The binder covered a patch of a bacterial YjbQ family protein where a short helix and a strand lay beside loops carrying an exposed tryptophan, with acidic side chains scattered between them. It was a 64-residue minibinder, built of two helices joined by a loop.

The target sequence: MKVHHARIAVRTRGRGFTEVTGEVAAAVAASGVRDGLAVLFSTHTSCSLCIQENADPSARRDMERFLEDLAPEGDPRWTHTAEGPEDSPSHLRSLVTRTSETVPVVAGALALGTWQGIFLCEHRARPRERTLLLTVTGV

The starting binder: NKKLEKLETKYIRTVAMIKIDQKNLARALKNGEGTPKQIKALKAKIRRDEKEAKRLAKEIEKLR

This is the structural model for those sequences.
Amino acid sequence: MKVHHARIAVRTRGRGFTEVTGEVAAAVAASGVRDGLAVLFSTHTSCSLCIQENADPSARRDMERFLEDLAPEGDPRWTHTAEGPEDSPSHLRSLVTRTSETVPVVAGALALGTWQGIFLCEHRARPRERTLLLTVTGV
Amino acid sequence: NKKLEKLETKYIRTVAMIKIDQKNLARALKNGEGTPKQIKALKAKIRRDEKEAKRLAKEIEKLR
Repeated sequence: MKVHHARIAVRTRGRGFTEVTGEVAAAVAASGVRDGLAVLFSTHTSCSLCIQENADPSARRDMERFLEDLAPEGDPRWTHTAEGPEDSPSHLRSLVTRTSETVPVVAGALALGTWQGIFLCEHRARPRERTLLLTVTGV
Repeated sequence: NKKLEKLETKYIRTVAMIKIDQKNLARALKNGEGTPKQIKALKAKIRRDEKEAKRLAKEIEKLR
């Protein structure tokens, strides 16, 4: 039984989705684990994770529009404002997405479907440096 | 030296993503998966990453 930990630094370009499938796959390859689990964890409350369509950019545009409608910046419903008008929306968007994603590792590879990618969802308007933690465990 | 290491890391990750996307493309074509729009988008994604890999390789060579 192997346990491998990695940190993945991601520079986001503001609100949107950054695919990290390649970074996770490279870390899985470096782990030497052939059969097991890859667990990805977001260490921030103003960004999050999802597994979504990896090819057609219109899918991500629709998801960003959905999140904007759901948790708009500056909405008077949001009363947590001490850290600015985008803070509460970023937390609300994180609430409806994932803090962690688990993907099986089979035959040394992530067992993602053809159209599945792993994405970091940035909820802040300005570019940020984000840290993801990865644990790969198995045989 | 830190700049070179960061570029090499990004290069390896980009190449890994190209390999994943090429494998997905081959699977999609073999199995008749995906719409014409999805296939076109995946091909475009591969082309963008191939250009990025070439750019990174050039930057890395400048620093060696």

Binder helix 1 ran from the target's helix to its Thr114, while binder helix 2 met target Trp115, Ala55 and Asp56. All structures and binding outcomes here were computed, not measured.

## Mutant 1

When Ala16Gln/Ile20Lys/Glu33Leu/Gln38Arg was introduced into the binder, the predicted verdict was severe impairment. Binder Gln38 had hydrogen-bonded to target Glu53 and leaned on Trp115, and binder Ile20 had covered target Thr21 and Ala25. The mutant could not be placed reliably, so its new contacts were unknown.

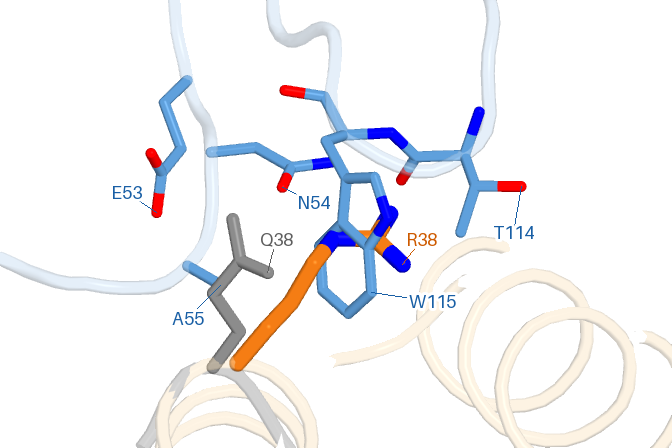
Gln38Arg laid onto the earlier design's pose near target Glu53 and Trp115, with the old side chain gray, the new one orange and target residues blue. Throughout, dashed lines are the polar contacts of just the one model drawn; some don't hold up in repeat predictions, and the text doesn't count them.

## Mutant 2

Here was the deal with Glu33His/Gln38Phe: it was predicted to bind far worse than the start. The old side chains had hydrogen-bonded to target Thr114 and Glu53, respectively. The rings may have fitted poorly, but no dependable structure emerged to show it.

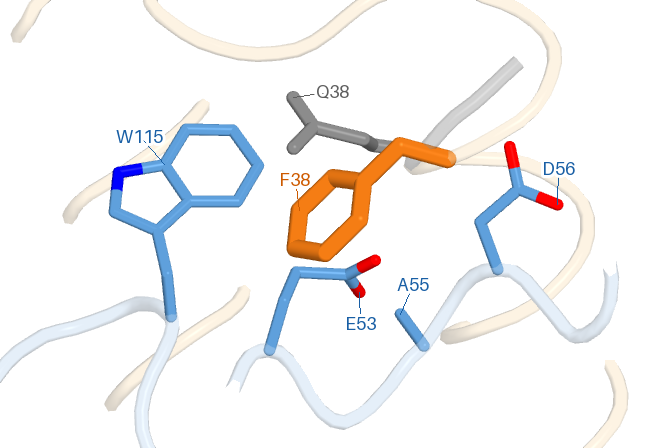
Gln38Phe beside target Glu53, Ala55 and Trp115.

## Mutant 3

Judged against the start, Met17Leu/Lys37Arg/Leu42Pro/Lys45Arg had a looser predicted hold. Binder Leu42 had rested against target Trp115, and binder Lys45 had paired with target Glu19. Proline tends to break helices, making it a suspect, though the mutant's placement was uncertain.

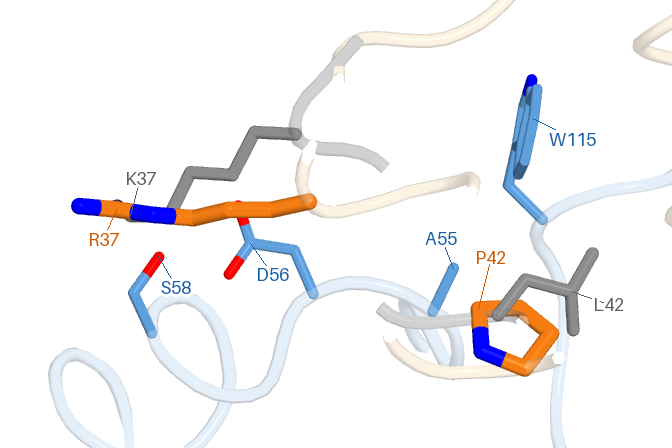
Lys37Arg/Leu42Pro near target Asp56 and Trp115.

## Mutant 4

The binder with Asn24Tyr/Glu33Tyr/Gln38Ala/Ala41Thr was predicted to underperform the start badly. Binder Asn24 had hydrogen-bonded to the backbone of target Thr114, a close fit that tyrosine probably could not copy. With no trustworthy arrangement, the blame stayed shared.

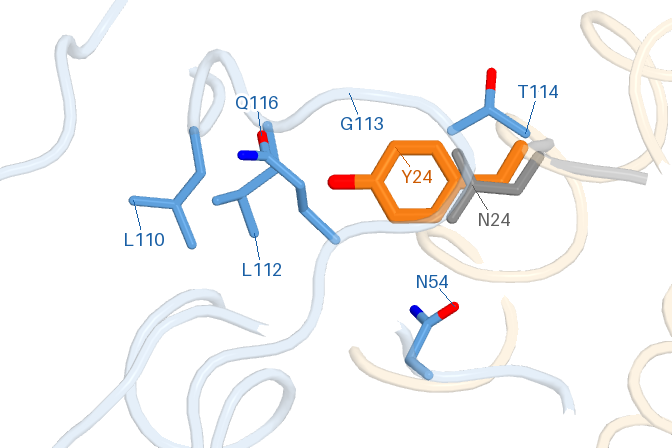
Asn24Tyr beside target Asn54, Gly113 and Thr114.

## Mutant 5

The status of Arg27Asn/Glu33Met/Lys37Asn/Gln38Tyr was sharply diminished predicted affinity. Binder Arg27 had hydrogen-bonded to target Leu112 and Thr114, and binder Lys37 had formed a salt bridge with target Asp56. Short, neutral asparagines might have missed those partners, but the new geometry was unresolved.

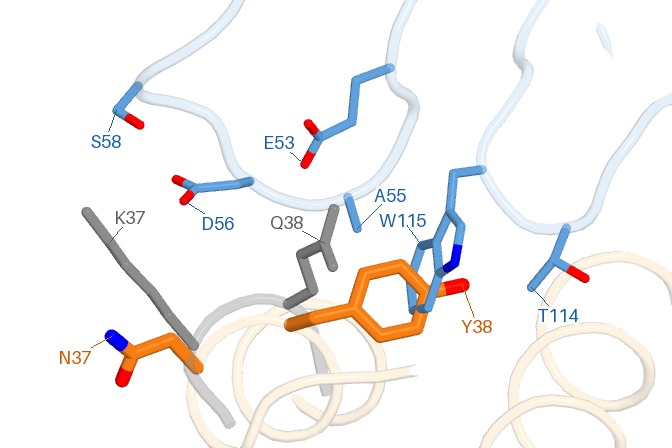
Gln38Tyr/Lys37Asn laid onto the earlier design's pose near target Glu53, Asp56 and Trp115.

## Mutant 6

With Arg13Ala/Lys58Arg introduced, the computed verdict was a large improvement, and this became the best design so far. Binder Ala13 touched target Glu23 as the arginine had, while binder position 58 made no lasting contact before or after. Elsewhere, binder Arg27 and Lys45 actually lost hydrogen bonds to the target backbone. The contacts did not explain the gain.

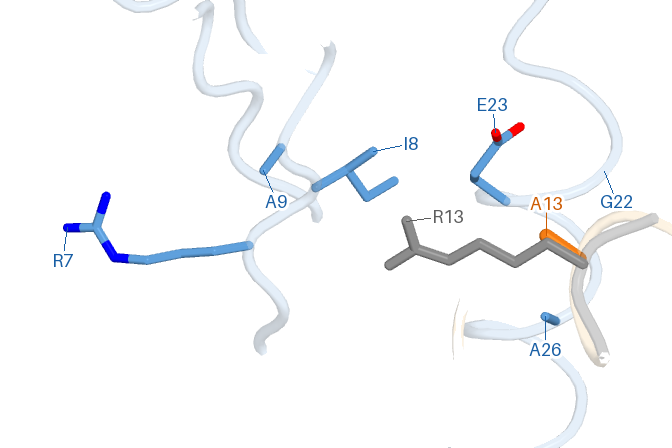
Arg13Ala facing target Gly22, Glu23 and Ala26.

## Mutant 7

The story with Lys6Arg/Ile20Val/Lys37Arg/Ala41Leu was better predicted binding than mutant 6, so all four substitutions were carried forward. Binder Ala41 had by then only grazed target Ala55 and Asp56, whereas leucine settled against them, plausibly filling spare room. Binder Arg37 kept the Asp56 salt bridge, and Val20 stayed marginal. The gain came although binder Arg6 approached the like-charged target Arg11 and binder Gln38 lost its bond to target Glu53.

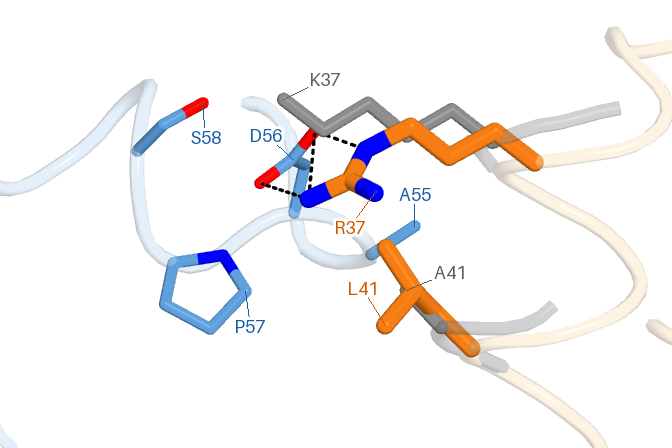
Ala41Leu/Lys37Arg beside target Ala55, Asp56 and Pro57.

## Mutant 8

Against mutant 7, now the best design so far, the modelled hold of Leu41Arg/Leu42Phe was looser. Both new side chains kept the leucines' partners; binder Arg41 added a salt bridge to target Asp56, and Phe42 reached target Ala55. Binder Gln38 lost touch with Ala55, however, which may have reflected crowding.

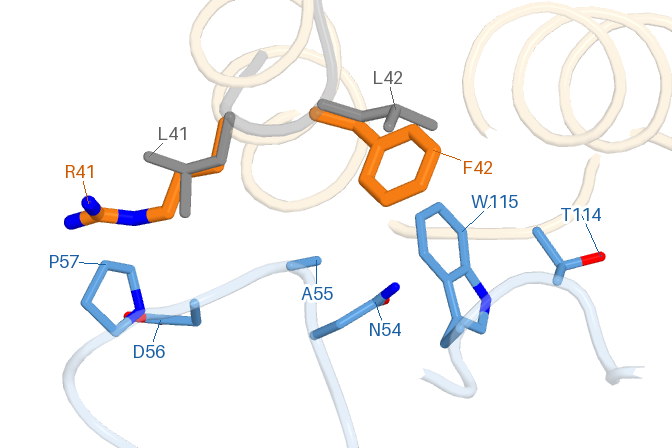
Leu41Arg/Leu42Phe among target Ala55, Asp56 and Trp115.

## Mutant 9

The binder with Met17Gln/Arg37Lys roughly matched mutant 7 in predicted binding and was not kept. Methionine had lain across target Glu19, Thr21 and Gly22; glutamine hydrogen-bonded to Glu19 and the Gly22 backbone, apparently a fair trade. Lysine preserved the salt bridge with target Asp56.

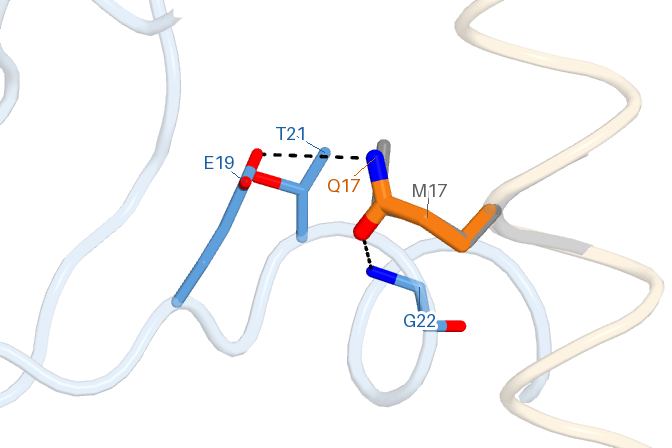
Met17Gln over target Glu19, Thr21 and Gly22.

## Mutant 10

For Leu41His/Leu42Met, predicted affinity was essentially retained, and mutant 7 stayed. Histidine covered target Ala55 and Asp56, like leucine, and extended to Pro57. Methionine, also hydrophobic, took over the contact with target Trp115.

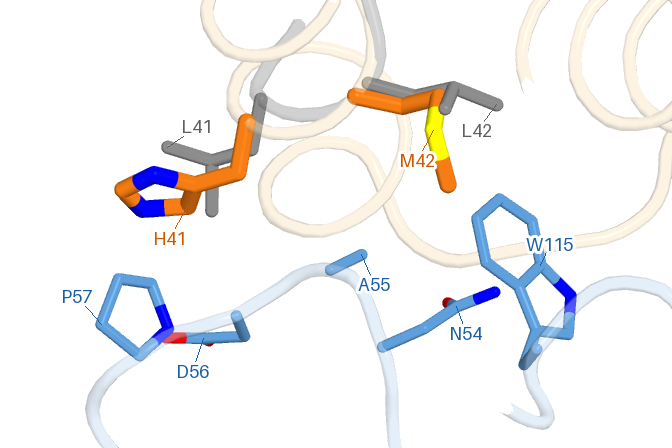
Leu41His/Leu42Met near target Ala55, Pro57 and Trp115.

## Mutant 11

Once Ala28Arg/Leu41Asn went in, the predicted verdict was heavy impairment. Binder Ala28 had sat against target Trp115. Arginine touched it too, but binder Ile39 and Leu42 came away, suggesting that the long side chain pried open the hydrophobic cluster. Meanwhile, binder Asn41 exchanged leucine's packing for a hydrogen bond to the backbone of target Ala55.

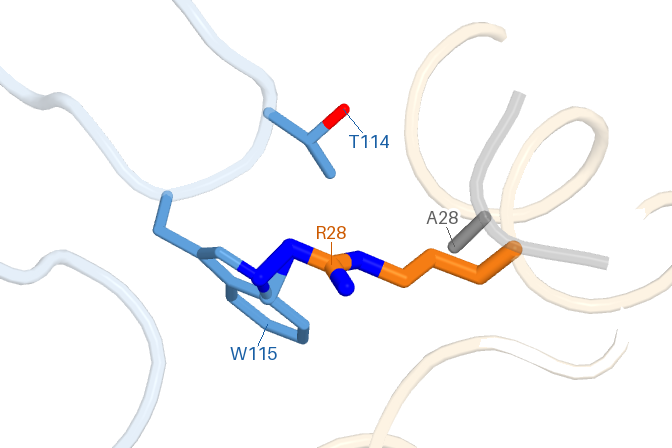
Ala28Arg beside target Thr114 and Trp115.

## Mutant 12

Here was the deal with Met17Gln/Arg27Gly/Gln38Tyr/Leu41Tyr: its computed binding was far worse than mutant 7's. The tyrosines made new hydrogen bonds, to the target's Thr114 backbone and Arg60. But glycine gave up arginine's bond to Thr114 and may have loosened helix 1, while binder Ala28 left target Trp115 and binder Glu33 also released Thr114.

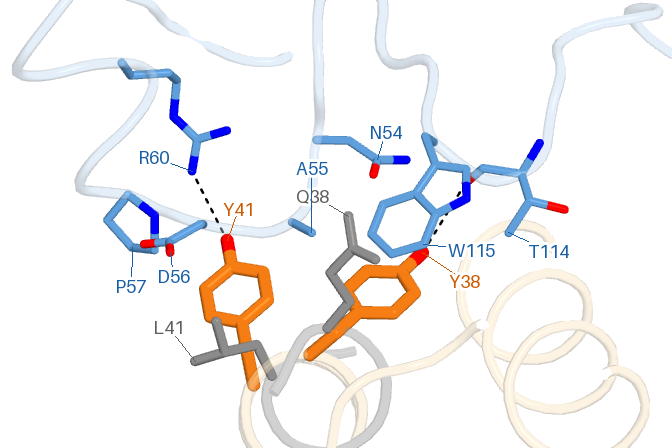
Gln38Tyr/Leu41Tyr among target Ala55, Arg60, Thr114 and Trp115.

## Mutant 13

Next to the best design so far, Asn24Thr/Arg37Asp had a much looser predicted grip. Threonine still touched target Thr114 but lacked asparagine's hydrogen bond to its backbone. Aspartate forfeited the salt bridge to target Asp56, whose negative charge it shared. Either loss could have mattered.

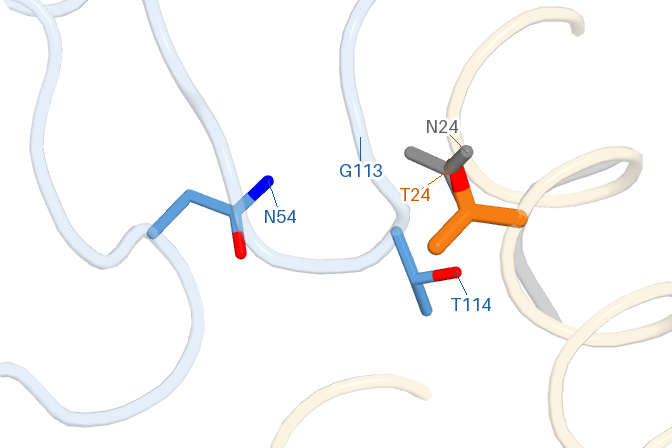
Asn24Thr near target Asn54, Gly113 and Thr114.

## Mutant 14

The binder with Glu33Leu/Leu41Phe was predicted to about equal mutant 7, which remained in place. Binder Leu33 only brushed target Thr114, where glutamate had hydrogen-bonded, and Phe41 added target Pro57 to leucine's contacts. Either that bond was dispensable or the ring made up for it.

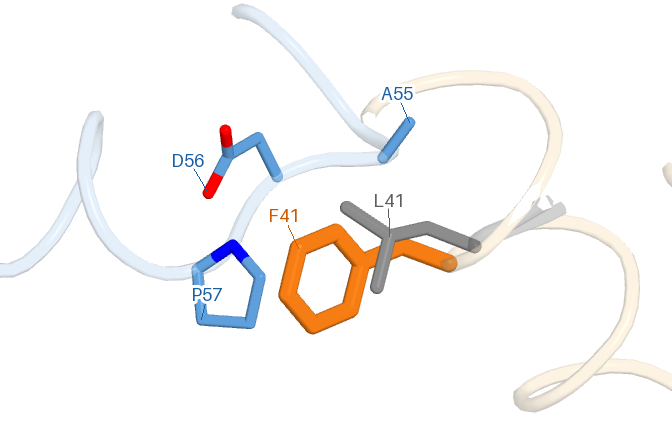
Leu41Phe against target Ala55, Asp56 and Pro57.

## Mutant 15

The status of Ile12His/Glu33Tyr was diminished predicted affinity versus mutant 7. Binder position 12 skimmed target Ala26 before and after. Tyrosine lost the hydrogen bond to target Thr114, but so had leucine in mutant 14, so the contacts left the cause open.

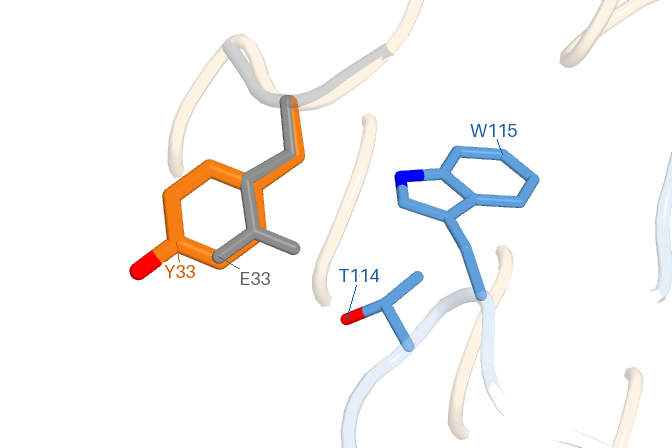
Glu33Tyr near target Thr114 and Trp115.

## Mutant 16

When Lys23Phe/Asn24Asp/Glu33Tyr/Gly34Thr was introduced, the modelled verdict was a steep fall in binding. Binder Asp24 hydrogen-bonded to target Asn54 instead of the Thr114 backbone, and binder Phe23 and Tyr33 found no stable partner. Binder Thr34 pressed on target Trp115 as Ile39 left it, perhaps because replacing glycine reshaped the loop.

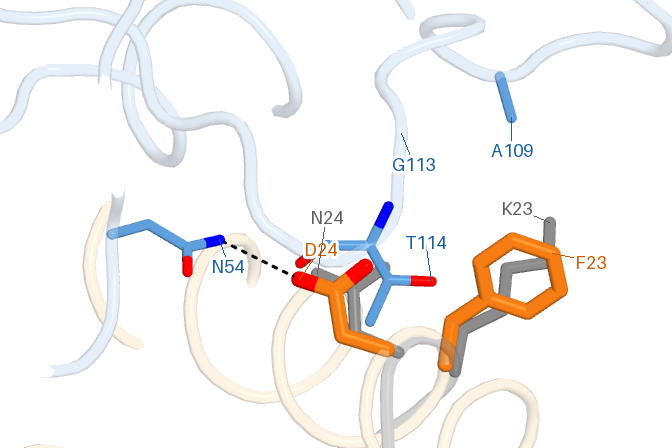
Asn24Asp/Lys23Phe near target Asn54, Ala109 and Thr114.

## What this target wanted

The best design overall was mutant 7, carrying Lys6Arg/Arg13Ala/Ile20Val/Lys37Arg/Ala41Leu/Lys58Arg. It was predicted to bind far better than the start, with a confidently modelled interface.

Its sequence: NKKLERLETKYIATVAMIKVDQKNLARALKNGEGTPRQIKLLKAKIRRDEKEAKRLAREIEKLR

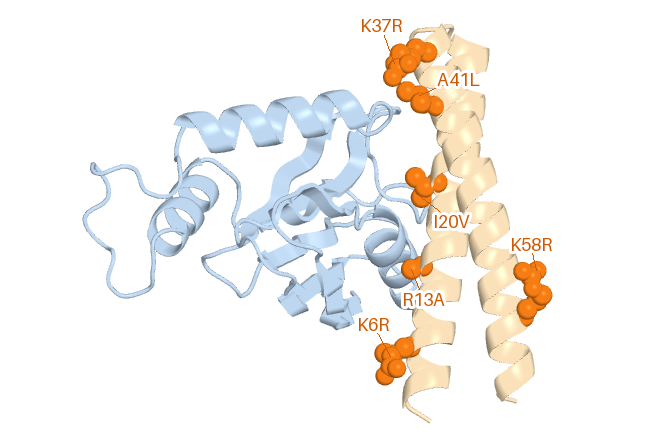
The final complex, with the target pale blue, the binder pale orange and side chains differing from the start as orange spheres.

The predictions favored surrounding target Trp115 with a small Ala28, Gln38 and hydrophobic Ile39 and Leu42 from the binder, with methionine tolerated at 42. They favored binder Asn24 and Arg27 hydrogen-bonding to target Thr114. Every mutant that replaced Asn24, Arg27, Ala28 or Gln38 fared far worse, though always alongside other substitutions.

Opposite the target's acids, they favored positive charge: arginine or lysine at binder position 37 for Asp56, and binder Lys45 for Glu19. Leucine at binder position 41 suited the target's Ala55 loop, and mutants with histidine or phenylalanine there kept pace. Against the target's helix, the best design used alanines at 13 and 16 and methionine at 17, where glutamine also seemed acceptable.

Since no substitution was tested alone, the things to avoid were inferences: bulk at binder position 28, tyrosine at 33, an acid at 37, and proline or glycine within the contacting helices. Extra hydrogen bonds and salt bridges did not rescue predicted binding when the existing contacts were disturbed.